Nanobody substitutions against a nickel-type superoxide dismutase maturation protease

The site posed a mixed chemical problem: loops and a short helical stretch set hydrophobic side chains among charges and exposed backbone groups, so a binder had to cover the former without stranding the latter. The target was the nickel-type superoxide dismutase maturation protease of an Anaerolineales bacterium, possibly one domain of it. All structures and changes in binding were computed, not measured.

Target sequence: MKTARWLFPPLLVVFLLFMWGGWHKRELVLWAVGRRRRFRVVENSMLPTFREGDEVLVAVGEKRPFSPGDIVIAQHPLKEIKLIKRVDRVLADGRLFLLGDNPAESSDSRAFGPVVQQMIIGRVTGKF

Starting nanobody: EVQLVESGGGLVQAGGSLRLSCVASGIILRGRILAWYRQPPGNERDWVATIYGSKTLYADSVKGRFTVSRDNAKNTLYLQMNSLEPEDTATYYCWDERKQIWGQGTLVTVSS

Modelled complex:
């Protein structure tokens, strides 16, 4: 009598690891060469997307323009603190209107208007 | 109870001036980010101006014509509006960032 075996195809496993590892390898290399910075979220303005204590990877030094939906780290225009916000829209002159995902706890462009691109430190690319 | 009460609105001819006041009670305005907004008839509230300490920011549509200021002794926020245009017609609101509260608004109508 022949016994049936369940085989997990190693090519499928290798392919799944390749798909996962490709993105993770790229992010690790970019972090190692200084193209990524790690930031900790210290507020709840991006709930439920980010919670206080979450850590995010941020692409720094990018030259391409930001788009609506991007999440950015920006210098506050009035205080010596950094913000994490979502780009709601890009104005014709290239300024960004920033909003938090949690309107009840967000101080954003509703309070200080759009920000110049020079105030953007970088774009959030992932969360740990 | 924390309240913001706007006043000084009214009817004014194009090219004219008005000064709006926002008197606060239950909070001290010094050291806060404070803003003016406006809501044109049938439209959403739009940001107009912000003050924090000596720093001020203005929407492009009002820069050069409007001046935001604060009198800490009177616990009052002001908006000086000059060279008014019919497009400035709106209900004007003051806003406190820390408490995220609004006043009741004051109507400004600019006739052509």
């Amino acid at each position: 009598m022949k016994t049936a075996r369940w085989l997990f195809p190693p090519l499928l496993v290798v392919f799944l690891l390749f798909m996962w590892g490709g993105w993770h390898k790229r992010e690790l290399v970019l972090w190692a060469v200084g193209r990524r910075r790690r930031f900790r979220v210290v507020e709840n303005s991006m709930l439920p997307t980010f919670r206080e204590g979450d850590e995010v990877l941020v692409a720094v030094g990018e030259k391409r323009p930001f788009s609506p939906g991007d999440i950015v780290i920006a210098q506050h225009p009035l205080k010596e603190i950094k913000l994490i916000k979502r780009v709601d829209r890009v104005l014709a002159d290239g300024r960004l209107f920033l909003l938090g995902d949690n309107p009840a706890e967000s101080s954003d462009s509703r309070a200080f208007g759009p920000v110049v691109q020079q105030m953007i430190i970088g774009r959030v690319t992932g969360k740990f | 109870e924390v309240q913001l009460v706007e006043s000084g609105g009214g009817l004014v001819q194009a090219g004219g001036s008005l000064r709006l006041s926002c008197v606060a009670s239950g909070i001290i305005l010094r050291g806060r980010i404070l803003a003016w907004y406006r809501q044109p008839p049938g439209n959403e509230r739009d940001w107009v101006a912000t003050i924090y300490g000596s720093k001020t920011l203005y929407a492009d549509s009002v820069k050069g014509r409007f001046t935001v200021s604060r009198d800490n002794a009177k616990n009052t926020l002001y908006l000086q509006m000059n060279s008014l245009e019919p497009e400035d017609t709106a209900t004007y609101y003051c806003w406190d960032e820390r408490k995220q509260i609004w006043g009741q608004g004051t109507l400004v109508t600019v006739s052509s």

Numbering ran sequentially along each chain, not by an antibody scheme. Initially, the binder's CDR1 and CDR2 loops met target Leu78 and Lys79, CDR3 met target Ser106, Ser107 and Ala111, and framework residues Tyr37 and Trp47 lay along target Arg110 to Gly113.

Trial 1. The binder received aspartate in place of Ser54, which had no stable contact, and aspartate in place of Glu97, which hydrogen-bonded to target Ser107. Bearing these substitutions, it was predicted to bind more strongly and became the parent sequence. Asp97 kept the bond and added packing against target Ala111, while Asp54 stayed unengaged. The shorter acid may have fitted better, though neither substitution was tested alone.

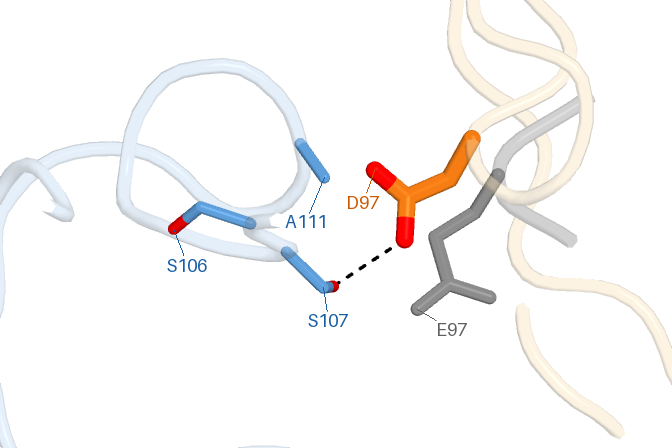
Aspartate (orange, new) in place of Glu97 (gray, old), with target Ser106, Ser107 and Ala111 (blue). In every panel, a dashed line is a polar contact in that particular model; some don't hold up in repeat predictions, and the text doesn't count them.

Trial 2. Leucine went in place of Ile33, phenylalanine in place of Tyr52 and threonine in place of Lys55. Ile33 and Tyr52 had rested against target Leu78 and Lys79, and Lys55 had hydrogen-bonded to the Leu78 backbone. Predicted binding went down sharply. The variant could not be placed reliably on the target, so no contacts explained the loss.

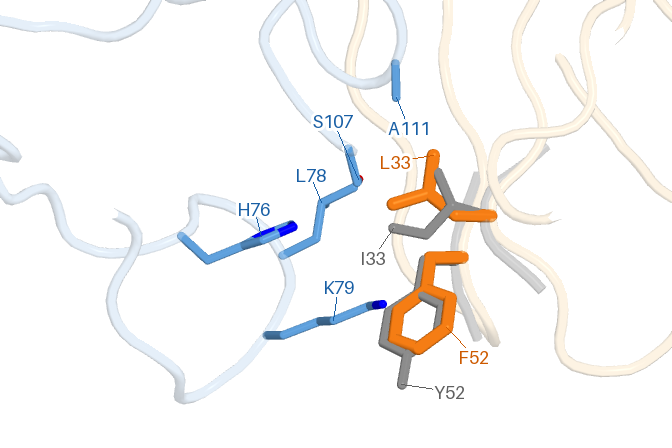
Leucine in place of Ile33 and phenylalanine in place of Tyr52, near target Leu78 and Lys79.

Trial 3. Lysine went in place of Arg30, histidine in place of Tyr52 and tyrosine in place of Trp95. Arg30 had no lasting contact, Tyr52 lay against target Leu78 and Lys79, and Trp95 grazed target Ala111. In a word, the prediction was better, and all three were carried forward. Tyr95 packed against Ala111, His52 kept both neighbours and Lys30 remained free. Binder Gln100 gained contact with target Ala104, while binder Lys55 lost its backbone bond. Better seating of the smaller ring at 95 was one possible cause.

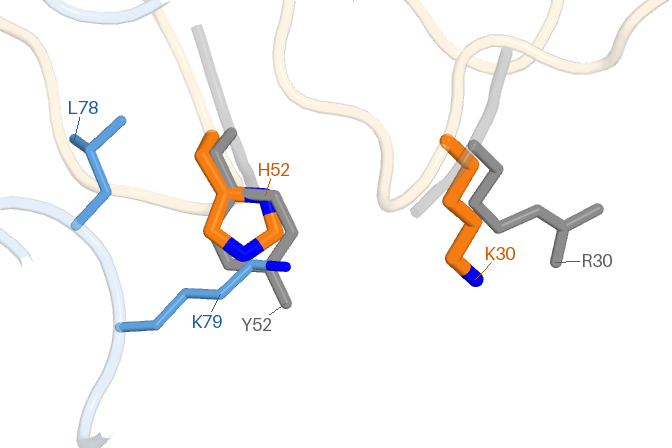
Histidine in place of Tyr52 and lysine in place of Arg30, with target Leu78 and Lys79.

Trial 4. Glutamate went in place of Tyr95, which had packed against target Ala111. In this variant, the modelled association was far weaker than in the parent sequence. Glu95 found no steady partner. Binder Trp47 gained Ala111 but lost target Pro114, binder Asp97 lost Ala111, and binder Gln100 lost its bond to target Pro103. A carboxylate was probably a poor cover for alanine's methyl group.

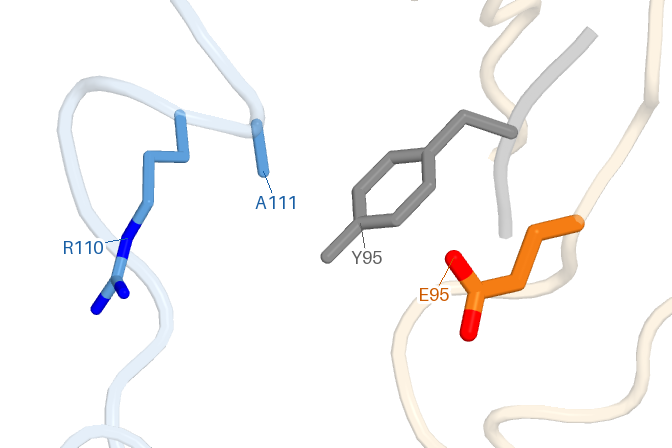
Glutamate in place of Tyr95, with target Arg110 and Ala111.

Trial 5. The binder took tyrosine in place of Ile33, which touched target Leu78 and Lys79, and glutamate in place of Asp97, which touched target Ser107 and Ala111. The pair was predicted to reduce affinity greatly. No dependable binding geometry emerged. Since the starting design had accommodated Glu97, suspicion fell more on the bulky ring at 33.

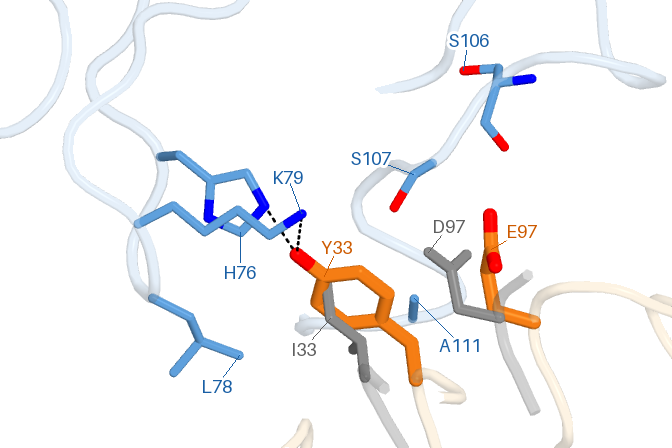
Tyrosine in place of Ile33 and glutamate in place of Asp97, near target Leu78, Lys79 and Ser107.

Trial 6. Alanine went in place of Thr50, which had hydrogen-bonded to the backbone of target Ala111 and packed against target Phe112. The computed consequence was a gain, and this became the parent sequence. Ala50 only brushed target Leu78, Ala111 and Phe112, and binder Ile33 lost Leu78, but binder Trp47 now bonded to the Ala111 backbone. The smaller side chain plausibly let the target settle against the framework.

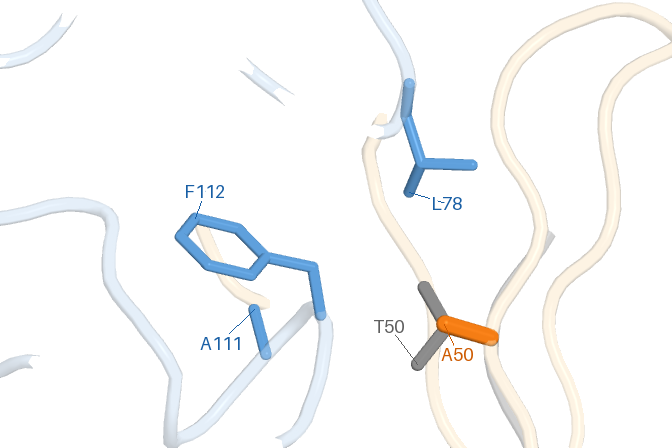
Alanine in place of Thr50, with target Leu78, Ala111 and Phe112.

Trial 7. Tryptophan went in place of His52, which lay against target Leu78 and Lys79 and hydrogen-bonded to the Leu78 backbone. With this substitution, the binder was expected to bind about as strongly, and the parent sequence stood. Trp52 kept the packing without the bond, so its broader ring may have offset the lost polar contact.

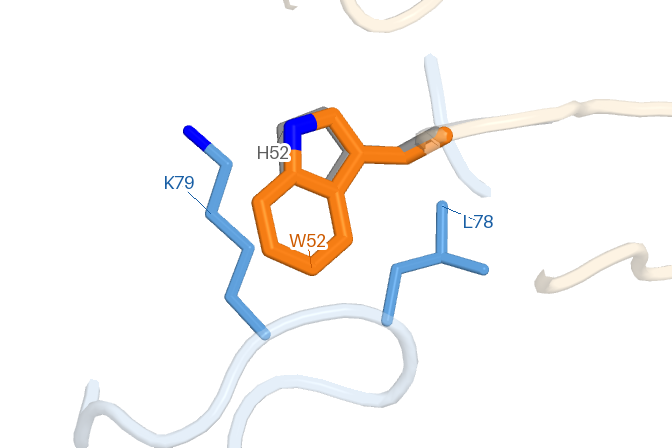
Tryptophan in place of His52, with target Leu78 and Lys79.

Trial 8. Phenylalanine went in place of Ala35, arginine in place of Lys55 and histidine in place of Tyr95. Ala35 had grazed target Ala111, Tyr95 had packed against it, and Lys55 had touched target Leu78 and formed a salt bridge with target Glu80. Predicted binding fell steeply. No trustworthy complex resulted, leaving crowding at 35 only a guess.

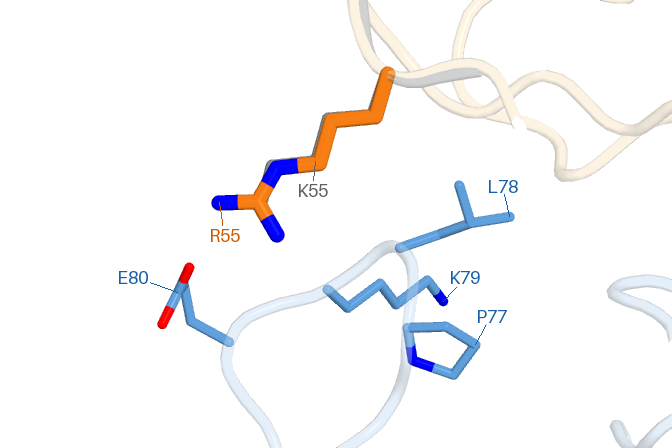
Arginine in place of Lys55, overlaid on the earlier design's pose, near target Leu78 and Glu80.

Trial 9. The variant carried aspartate in place of His52, a partner of target Leu78 and Lys79, and glutamine in place of Asp97, a partner of target Ser107 and Ala111. In short, the prediction was much worse. Asp52 formed a salt bridge with Lys79, and Gln97 hydrogen-bonded to target Ser106, Asp108 and Ala111. However, binder Tyr37, Tyr95 and Gln100 lost packing against target Arg110, Ala111 and Ala104, respectively. The new polar contacts apparently did not repay that disruption.

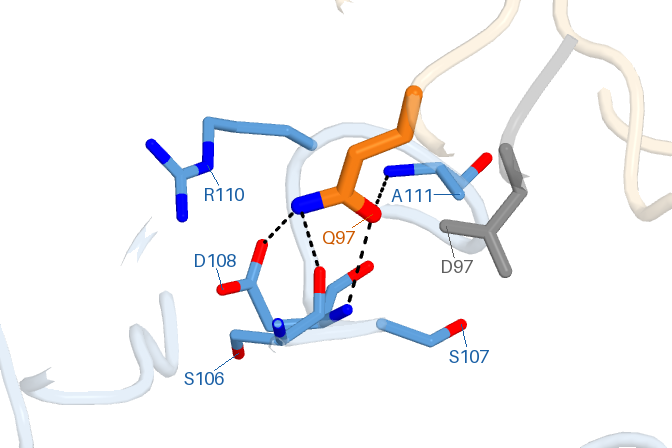
Glutamine in place of Asp97, with target Ser106, Asp108 and Ala111.

Trial 10. Threonine went in place of Ala35, asparagine in place of His52 and tyrosine in place of Asp97. Ala35 had brushed target Ala111, while His52 and Asp97 had bonded to target Leu78 and Ser107, respectively. The modelled association was far weaker than in the parent sequence. All three new residues bonded to target backbone, but position 52 lost target Lys79, the Ser107 bond vanished, and binder Tyr95 and Gln100 lost contacts. The large ring at 97 may have displaced its CDR3 neighbours.

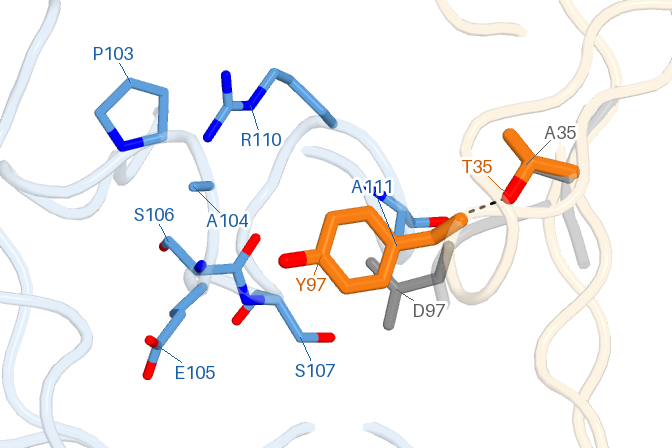
Tyrosine in place of Asp97 and threonine in place of Ala35, near target Ser106, Ser107 and Ala111.

Trial 11. Leucine went in place of both Ile33, which packed against target Lys79 and Ala111, and Ala50, which lightly met target Leu78, Ala111 and Phe112. Compared with the parent sequence, this was predicted to reduce affinity severely. The binder's placement was uncertain. Excess bulk at 50 would agree with trial 6, but Leu33 could also have contributed.

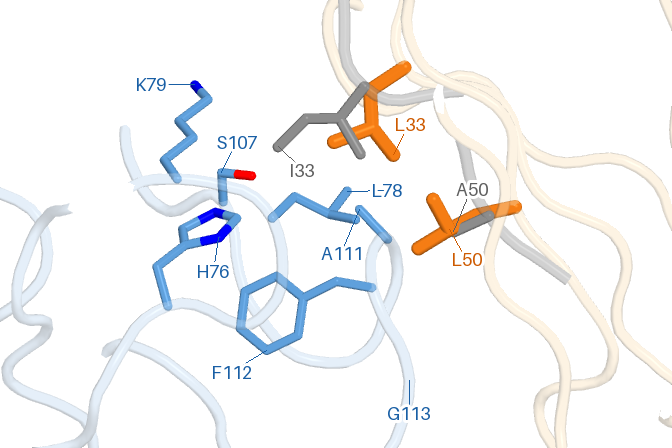
Leucine in place of both Ile33 and Ala50, near target Leu78, Lys79, Ala111 and Phe112.

Trial 12. Valine went in place of Gln100, which had hydrogen-bonded to the backbone of target Pro103 and Ser106 and packed against target Ala104. The consequence for binding was a predicted loss. Val100 merely skimmed target Ala104 and Arg110, although binder Tyr95 gained contact with Arg110. A short, nonpolar side chain presumably could not replace glutamine's reach and hydrogen bonds.

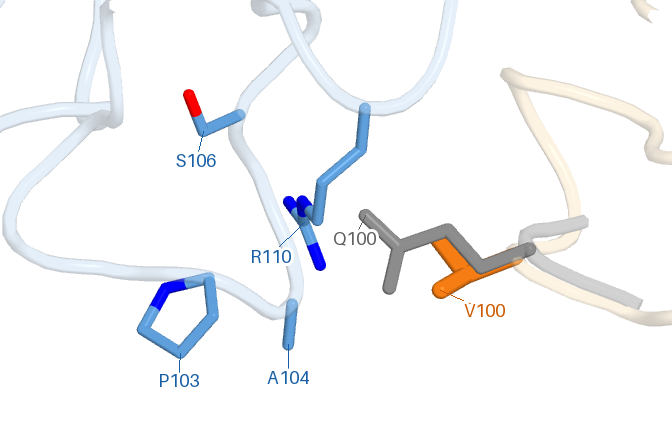
Valine in place of Gln100, with target Pro103, Ala104, Ser106 and Arg110.

Trial 13. Methionine went in place of Ile33, threonine in place of His52 and proline in place of Asp97. Together, the old residues had contacted target Leu78, Lys79, Ser107 and Ala111. Bearing these substitutions, the binder was predicted to bind far less strongly. No reliable arrangement was found. Proline might have distorted CDR3, but its effect was not isolated.

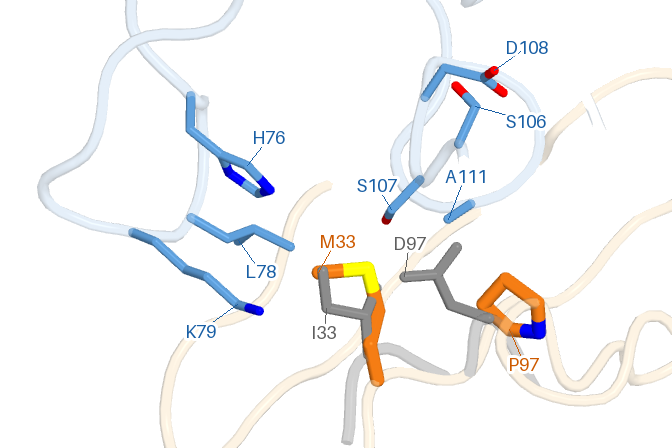
Methionine in place of Ile33 and proline in place of Asp97, near target Lys79, Ser107 and Ala111.

Trial 14. Isoleucine went in place of Leu57, serine in place of Tyr95 and valine in place of Gln100. On the target, Leu57 had covered Pro77, Leu78 and Phe112, Tyr95 had met Ala111, and Gln100 had held the loop around Ala104. Computed binding dropped sharply. Ile57 lost Pro77, Ser95 and Val100 made no stable contact, and binder Asp97 lost Ala111. The drop exceeded that with Val100 alone, suggesting a further cost at 57 or 95.

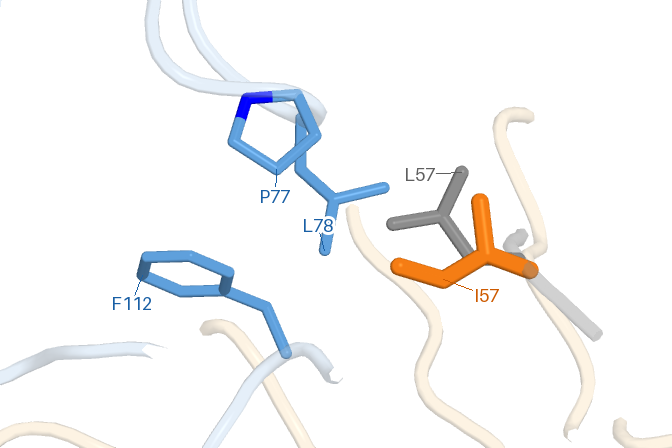
Isoleucine in place of Leu57, with target Pro77, Leu78 and Phe112.

Trial 15. Glutamate again went in place of Tyr95, the partner of target Ala111, now in a binder carrying Ala50. Summed up, the prediction was much worse. This time no convincing pose emerged, but the result agreed with trial 4 that an acid probably suited this spot poorly.

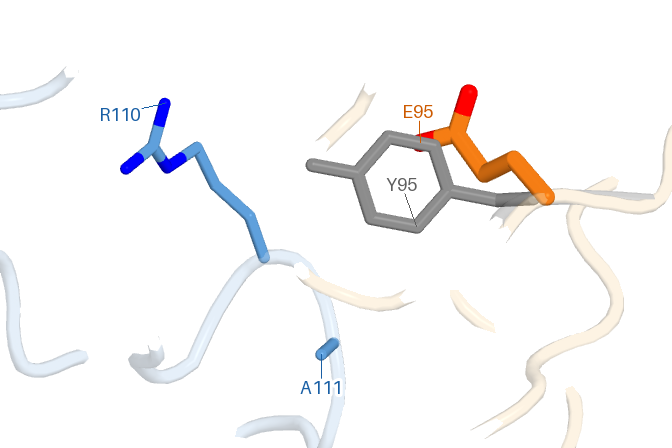
Glutamate in place of Tyr95, overlaid on the earlier design's pose, with target Arg110 and Ala111.

Trial 16. The binder took proline in place of Ala35, which grazed target Ala111, and asparagine in place of Asp97, which touched Ala111 and bonded to target Ser107. The modelled association was much weaker than in the parent sequence. Both new residues packed against Ala111, and Asn97 traded Ser107 for the backbone of target Asp108. Binder Tyr37, Trp47 and Tyr95 each lost packing. Either proline's backbone constraint or the missing charge could have shifted the interface.

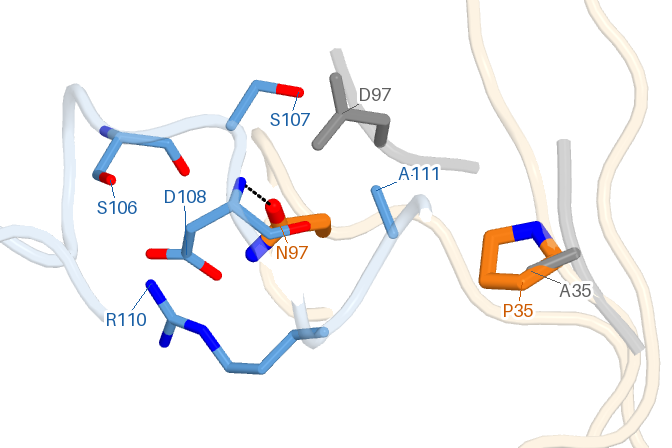
Asparagine in place of Asp97 and proline in place of Ala35, near target Ser107, Asp108 and Ala111.

Trial 17. Valine went in place of Ala50, leucine in place of Thr56 and glutamine in place of Leu57. Ala50 and Thr56 had made only glancing contacts, including target Leu78, whereas Leu57 had covered target Pro77, Leu78 and Phe112. The set was predicted to reduce affinity greatly. Val50 packed more closely, Leu56 was unengaged, and Gln57 bonded to the Phe112 backbone but packed only against Leu78. Lost hydrophobic cover or added bulk at 50 may have been responsible.

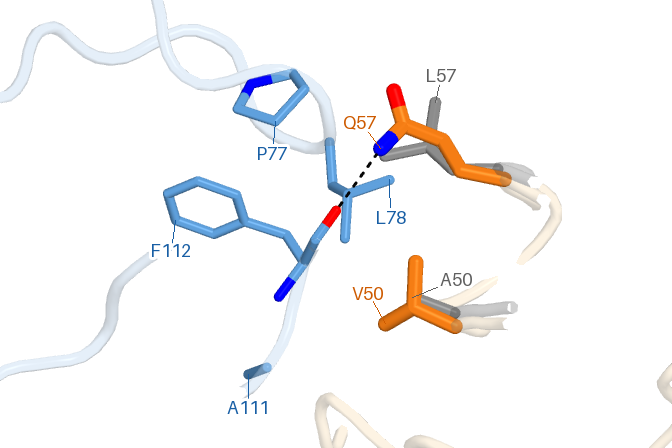
Glutamine in place of Leu57 and valine in place of Ala50, near target Pro77, Leu78 and Phe112.

The best design was that of trial 6, which also carried the substitutions of trials 1 and 3. It was predicted to bind far better than the start, with moderate confidence in its interface.

Final sequence: EVQLVESGGGLVQAGGSLRLSCVASGIILKGRILAWYRQPPGNERDWVAAIHGDKTLYADSVKGRFTVSRDNAKNTLYLQMNSLEPEDTATYYCYDDRKQIWGQGTLVTVSS

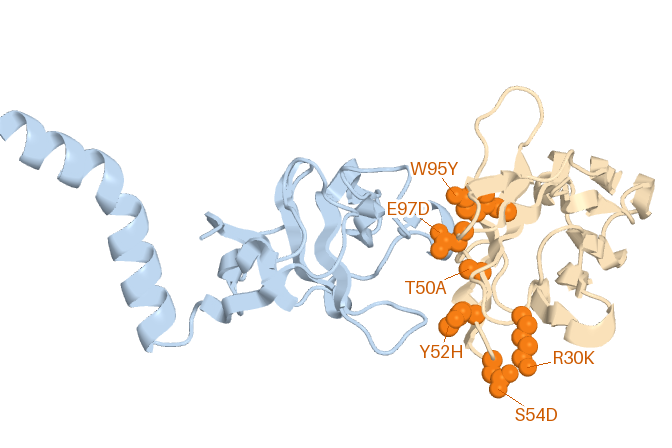
The final complex, with the target pale blue, the binder pale orange and side chains differing from the start as orange spheres.

The predictions favored a binder that covered target Leu78, Lys79 and Phe112 with Ile33, Leu57 and a ring at 52, where histidine and tryptophan served about equally, while binder Lys55 paired with target Glu80. Around target Arg110 and Ala111, they favored aromatic packing from binder Tyr37, Trp47 and Tyr95, with a small residue at 50. Along the target loop from Pro103 to Ser107, they favored the binder's short acid Asp97 and longer amide Gln100.

Single substitutions supported the preferences at binder positions 50, 52, 95 and 100, while the rest relied on combined substitutions or contacts alone. The predictions argued against glutamate at 95 and valine at 100 and, less certainly, against enlarging Ala35 or Ala50 or replacing Ile33, Leu57 or Asp97. New hydrogen bonds and salt bridges did not rescue variants that lost packing at several established positions.